# A nanobody against a mannitol dehydrogenase domain

The surface we are looking at is a patch of loops and neighbouring helices on a mannitol dehydrogenase C-terminal domain-containing protein from Actinomycetes. It offers exposed backbone, small nonpolar side chains and a few charges, and a 114-residue nanobody covers it. All the structures and binding effects here come from prediction, not from the bench.

Target: MALLNGSHSLLAYAGTIVGHETVADAIGDERCRSWVEAWWDEACRQLPLPGDELDAYRAALLDRFANPNIRHALAQIAGDGSLKLPVRIVPTLRAEVAAGRTPTGAARVIAAWVLHLRGLGAPVKDVNAERLTPLAEGTLDESVGKVLTFLDADLPGVREAVLAAAQELAASAS

Starting nanobody: QVQLVESGGGLVQAEGSLRLSCLVSGDTSSALGIGWYRQAPGKQREFVARITRRGRINYADSVRGRFTISKDNSKKTLYLQMGSLQPEDTAVYYCRLLGLNIYWGQGTQVTVSS

Predicted starting complex, target first:
């Protein structure tokens, strides 16, 4: 399910970069909540549902994420991003680009993953770790380019959007 | 620009201890943390421990309980106290500044003999 799983990935990478350990802690942070909503704005365009049903569903997901009785560790969710992001994030990113929009929400998830590979937030734990290690090397711009090639997501405007999002996220984490 | 200089490596017997130091110089105002990585022969560089700008500490599972990371901001020095050392801890240990830019030290060799 694209909305739930995509927001888990966003929170796992961006949430840990800004200092959170659990989904509930991260969603309590207004920054993380706004990032999730921006991602959902993009992902919901691909769903064939009325707007009021989407609004109700998004509200229910926020309630689920905020449940303090469920300890859902972000570092555990961060695992295997190399397998998760192509399924969870890239299809929405492609759809936004094809429609002539800048995929700011999807780009932020990719940016958070780039920073994660470069040592911020949760430790990297991935079945493809050997392939991922070289992607984290070099300048931020070089790293973004290599990650986008790996994800088969180097589409018009995407590199710039990911770079900007990475800089914004790093500034938020300060 | 930032420079990182590691010291304190050496040869130590199994179950022994070492303390590594990393002296940090230059402008670190944009850094989001600092940490230790290591590279054993024939393996890729792996995470050991880090301290984030906000003070959160993380350890790799393989060293938790045996290694302690700390820093002294007045001396601009990062430390790694390594206890209960095993031959599997043999590696070159690197200091790394975390942030948008990558900065590594040259590394210091730690060799643990049986």

Numbering runs sequentially along each chain, without an antibody scheme. Each trial mutates the template, the best design so far.

## Trial 1: I34L

With I34L, predicted affinity falls. The nanobody's I34, in CDR1, has no stable contact with the target, yet the leucine variant cannot be placed reliably. Contacts don't explain this; the change in branching may disturb the nanobody's own packing.

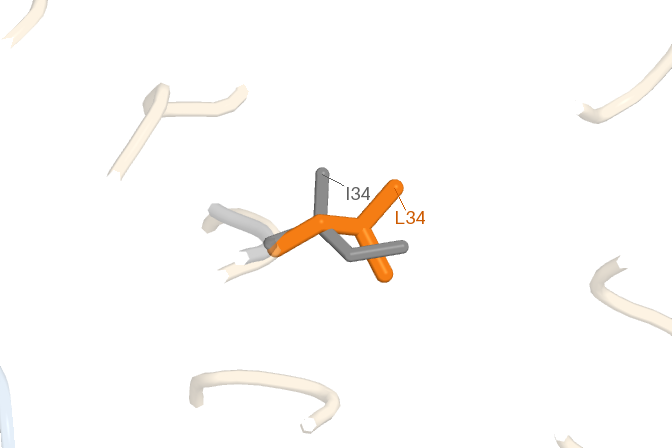
I34L has no target residue close enough to draw; close-ups show old side chains gray, new ones orange and target residues blue. These views use one predicted model apiece and draw its polar contacts as dashes; the text counts only contacts that most of the models share.

## Trial 2: R50L+L100H

R50L+L100H comes out far behind in the prediction. In the template, R50 of CDR2 hydrogen-bonds to the backbone of target G119 and G121. L100 of CDR3 rests against target Q167 and A170, while its backbone bonds to target R118. Leucine cannot reproduce arginine's side-chain bonds, and histidine is more polar than leucine. Either could explain why no dependable pose emerges.

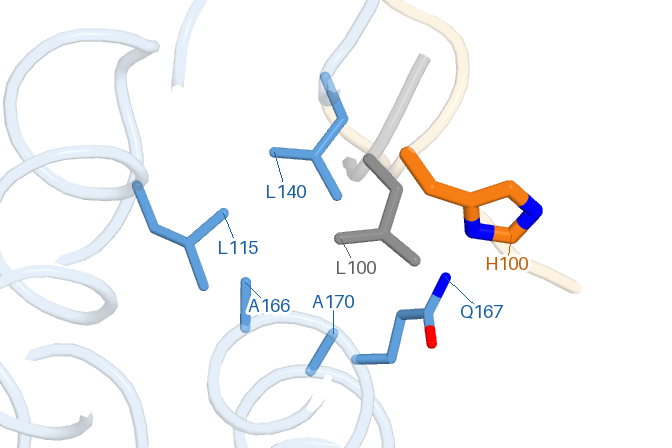
L100H, laid onto the template's pose, near target L140, Q167 and A170.

## Trial 3: R53S+L100Y

Predicted affinity is far lower for R53S+L100Y. R53, in CDR2, only grazes target S174, so serine has little direct contact to lose. Tyrosine may be too bulky where L100 meets target Q167 and A170, but the variant's placement is uncertain and we cannot separate the mutations.

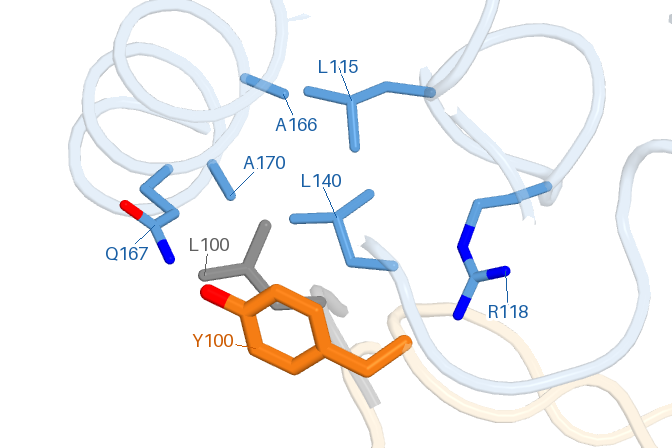
L100Y with target R118, L140, Q167 and A170.

## Trial 4: R96S+L100S

R96S+L100S is predicted to impair binding severely. R96, in CDR3, hydrogen-bonds to the backbone of target R118, a reach that serine probably cannot match. Serine at 100 also offers less nonpolar surface to target A170. The model finds no convincing arrangement.

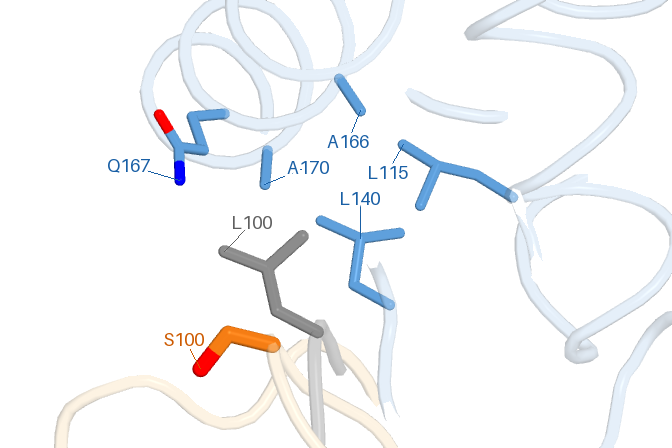
L100S, overlaid on the template's pose, near target Q167 and A170.

## Trial 5: L32D+R56K

L32D+R56K scores far below the template in the prediction, with no trustworthy pose. L32, in CDR1, lies against target L120, A170, A173 and S174, mostly nonpolar company where aspartate's charge would be costly to bury. R56, in CDR2, forms a salt bridge with target E21 and bonds to the backbone of target G19. Lysine keeps the charge but has fewer hydrogen-bonding options.

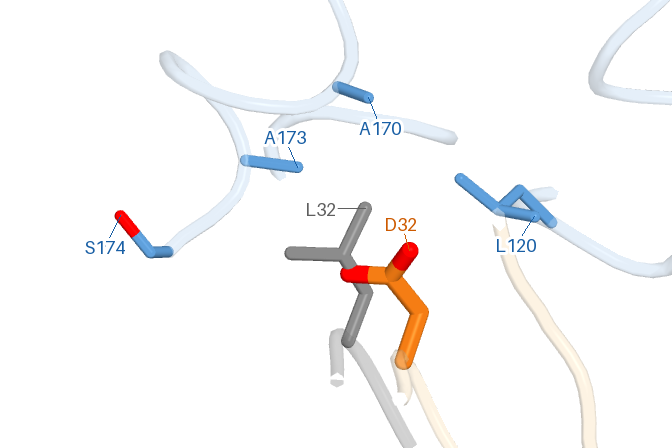
L32D with target L120, A170, A173 and S174.

## Trial 6: R54I+G99Y

For R54I+G99Y, predicted affinity falls sharply. Both original contacts are faint: R54 of CDR2 brushes target V18 and S174, and G99 of CDR3 brushes target L120. The variant has no reliable placement. Tyrosine could crowd the interface or restrict a loop that needs glycine's flexibility, though the lost charge at 54 may matter too.

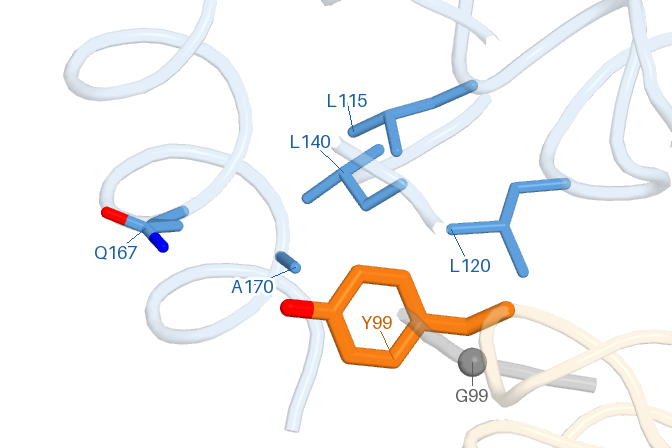
G99Y with target L115, L120, L140, Q167 and A170.

## Trial 7: N101T

With N101T, predicted affinity rises sharply, and this becomes the template. N101, in CDR3, has no lasting target contact, and threonine just grazes target R118. The larger changes lie elsewhere. The nanobody's T52 and R54 gain hydrogen bonds to the backbone of target S174 and A173, respectively, and its Q44 meets target A129. Meanwhile, L32 leaves target A173 and S174, and R56 stops resting against target E21. Perhaps the branched threonine shapes CDR3 so that the whole nanobody seats differently.

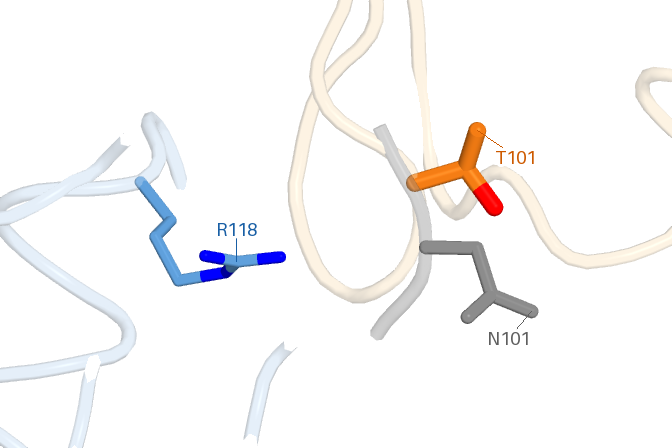
N101T beside target R118.

## Trial 8: L32F+T52I

L32F+T52I is predicted to impair binding greatly. L32 now touches target L120 and A170, where a phenylalanine ring may not fit. Isoleucine at 52, in CDR2, lacks threonine's hydroxyl, a likely partner in the bond to the backbone of target S174. The pose becomes uncertain, and either mutation could be responsible.

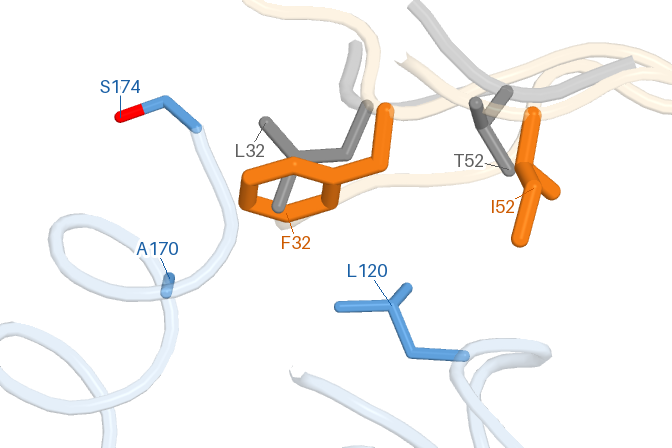
L32F+T52I with target L120, A170 and S174.

## Trial 9: L100E

Predicted affinity is much lower with L100E. In this template, L100 lies against target L140 and A170 and keeps its backbone bond to target R118. The glutamate variant cannot be positioned with confidence. A plausible reading is that, with the loop seated this way, a charge is poorly tolerated between those nonpolar residues.

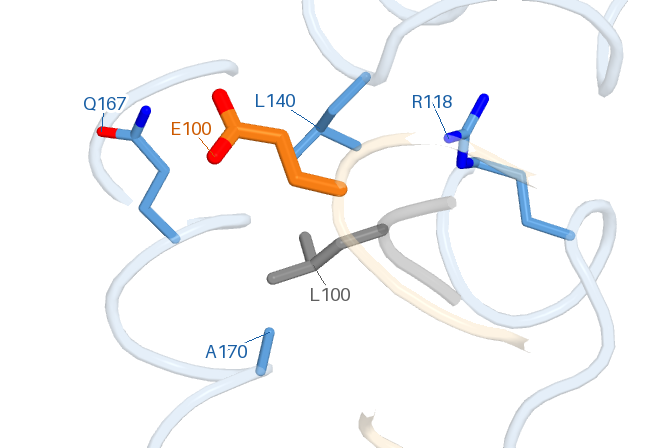
L100E with target R118, L140, Q167 and A170.

## Trial 10: R96Y+L100F

R96Y+L100F comes out well behind in the prediction. R96 here bonds to the backbone of target L117 and lies along target R118, a geometry that rigid tyrosine may not reproduce. Phenylalanine keeps position 100 nonpolar but needs more room near target L140 and A170. No credible pose is found.

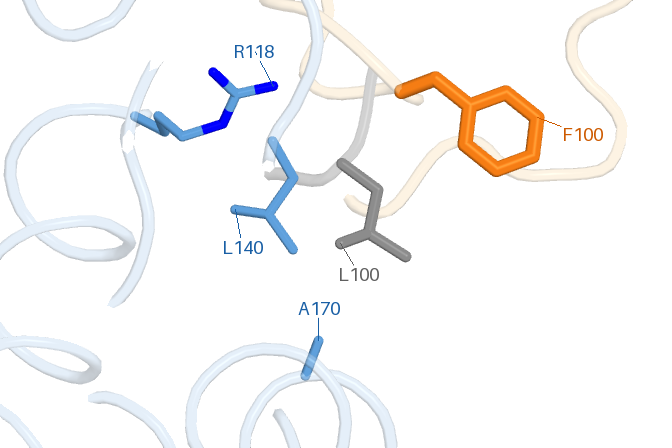
L100F, laid onto the template's pose, near target R118, L140 and A170.

## Trial 11: R50S+R54M

With R50S+R54M, predicted affinity falls a long way. R50 bonds to the backbone of target G119 and G121, whereas serine holds no stable contact. R54 bonds to the backbone of target A171 and A173, whereas methionine merely skims A173. The nanobody's T52 and R96 lose their backbone partners too. Its N58 gains contacts with target G121 and P123, apparently too little to replace the lost hydrogen bonds.

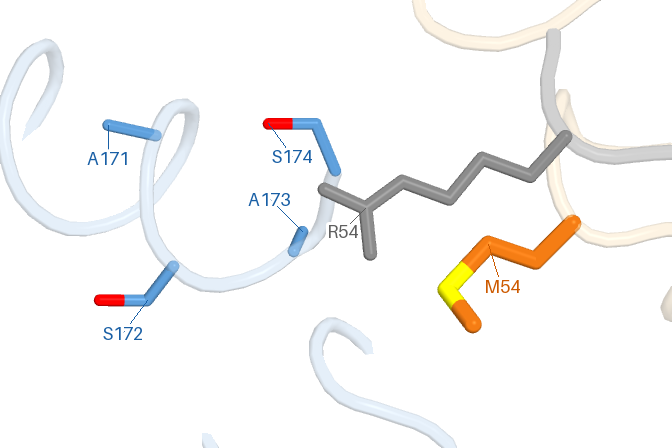
R54M with target A171, S172, A173 and S174.

## Trial 12: R54K+L98V

R54K+L98V comes out ahead in the prediction, and both mutations join the template. Lysine keeps the positive charge and the bond to the backbone of target A173, but gives up the one to A171. Valine, in CDR3, touches target G119 just as leucine does. These contacts don't explain the gain, and neither mutation can take sole credit.

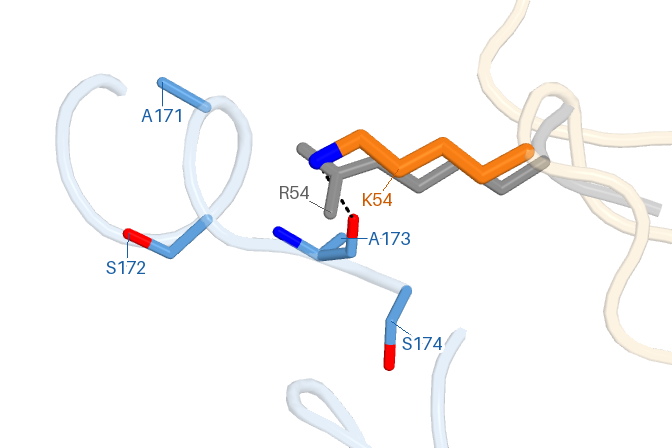
R54K with target A171, S172, A173 and S174.

## Trial 13: R50Q+R96P

R50Q+R96P scores far below the template in the prediction. Glutamine only skims the target's G119 to P123 loop, without R50's hydrogen bonds. Proline loses R96's contacts with target L117 and R118. The nanobody shifts: Q44 gains target E130 and L32 gains target S174, while T52 and R56 let go of S174. Together, the two arginines seem to hold it in register.

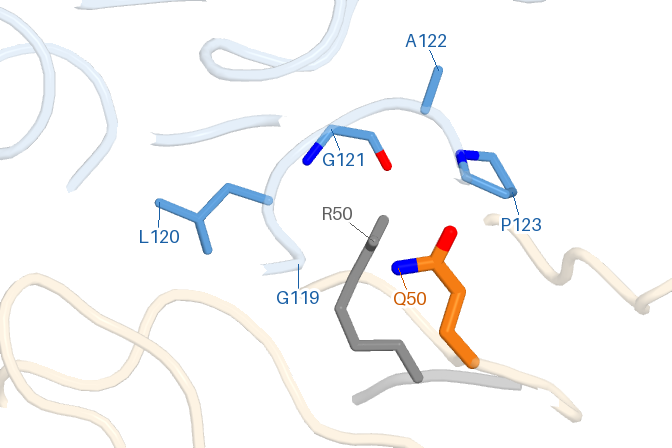
R50Q beside the target loop from G119 to P123.

## Trial 14: K54D+R96K

Predicted affinity is far lower for K54D+R96K, and the pose is unresolved. Aspartate reverses the charge of K54, which bonds to the backbone of target A173, near the negative end of the modelled chain. Lysine at 96 stays positive but may miss arginine's bond to the backbone of target L117. We cannot tell which matters more.

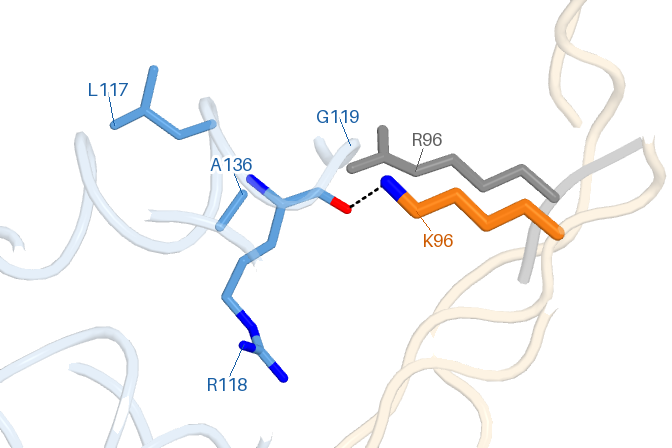
R96K with target L117, R118, G119 and A136.

## Trial 15: G33A

G33A leaves predicted affinity about level, so the template stays. G33, in CDR1, has no stable contact, and alanine's methyl just reaches target L120. The nanobody's Q44, R50 and K54 gain contacts while L32, R96 and V98 lose some, and these changes appear to cancel.

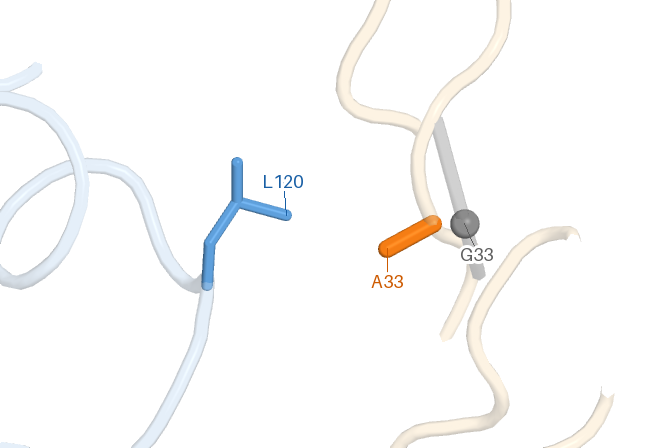
G33A beside target L120.

## Trial 16: I102F

I102F is predicted to impair binding heavily. I102, in CDR3, rests against target R118, whose long stem offers a nonpolar surface. Phenylalanine is nonpolar too, yet the variant has no dependable pose, which suggests that size and shape matter here.

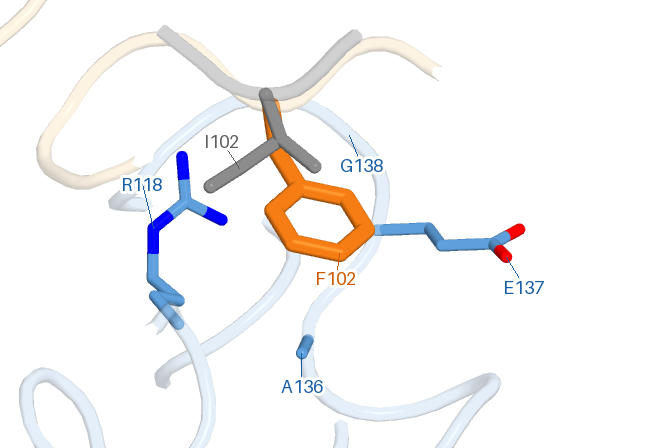
I102F with target R118, A136, E137 and G138.

## Trial 17: N58A+L100E

With N58A+L100E, predicted affinity rises, and both mutations are kept. N58, in CDR2, has no stable contact, while alanine brushes target P123. L100's backbone bond to target R118 and its contact with A170 give way to light glutamate contacts with target R118, G138, T139 and L140. The nanobody's D61 gains a salt bridge with target K125, and Q44 and K54 add contacts, while L32, R96 and V98 lose some.

Recall that L100E alone is predicted to be very harmful in trial 9. Here it has N58A, R54K and L98V for company, and the glutamate may sit where its charge is less buried. We cannot say which companion makes the difference.

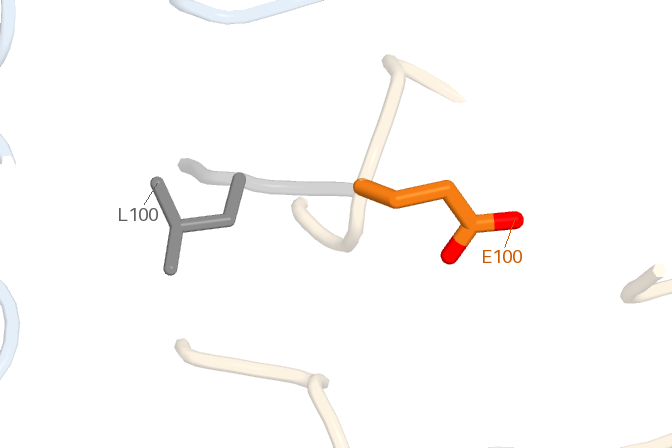
L100E, with the earlier nanobody laid onto the new pose and no target residue close enough to draw.

## What this target wants

The best design carries R54K+N58A+L98V+L100E+N101T. Its predicted affinity is far higher than that of the start, and its interface is modelled with confidence.

Final nanobody: QVQLVESGGGLVQAEGSLRLSCLVSGDTSSALGIGWYRQAPGKQREFVARITRKGRIAYADSVRGRFTISKDNSKKTLYLQMGSLQPEDTAVYYCRLVGETIYWGQGTQVTVSS

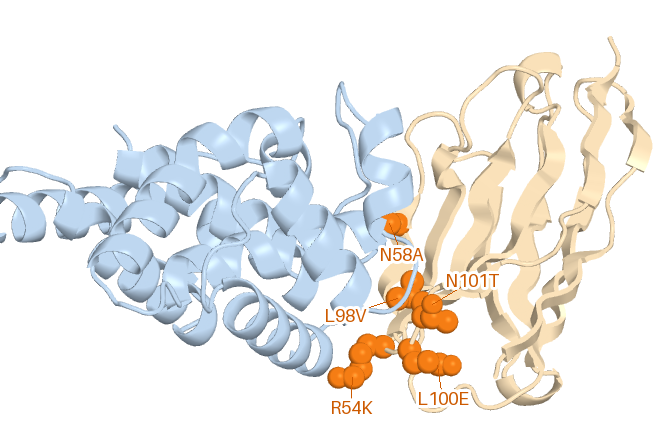
The final complex, with the target pale blue, the nanobody pale orange and the mutated side chains as orange spheres.

The predictions favor long hydrogen-bond donors facing the target's exposed backbone: R50 for G119 and G121, and R96 for R118. Every replacement of either scores far lower, though always alongside another mutation. At the target's S174, they favor the small polar T52, with positive K54 and R56 nearby.

Nonpolar contacts come from the nanobody's L32 on target L120, F47 on P123, and I102 on R118 and E137. Threonine at 101 gives the clearest single predicted gain, and in the final design it bonds to the backbone of target G138. The framework helps too, with Q44 meeting target E130, D61 pairing with K125 and W104 bonding to E137.

The predictions argue against phenylalanine at 102 and leucine at 34. With less certainty, they also discourage aromatic rings at 32, 99 and 100, and negative charge at 32 and 54. At position 100, they favor leucine in the earlier templates and accept glutamate only in the final combination.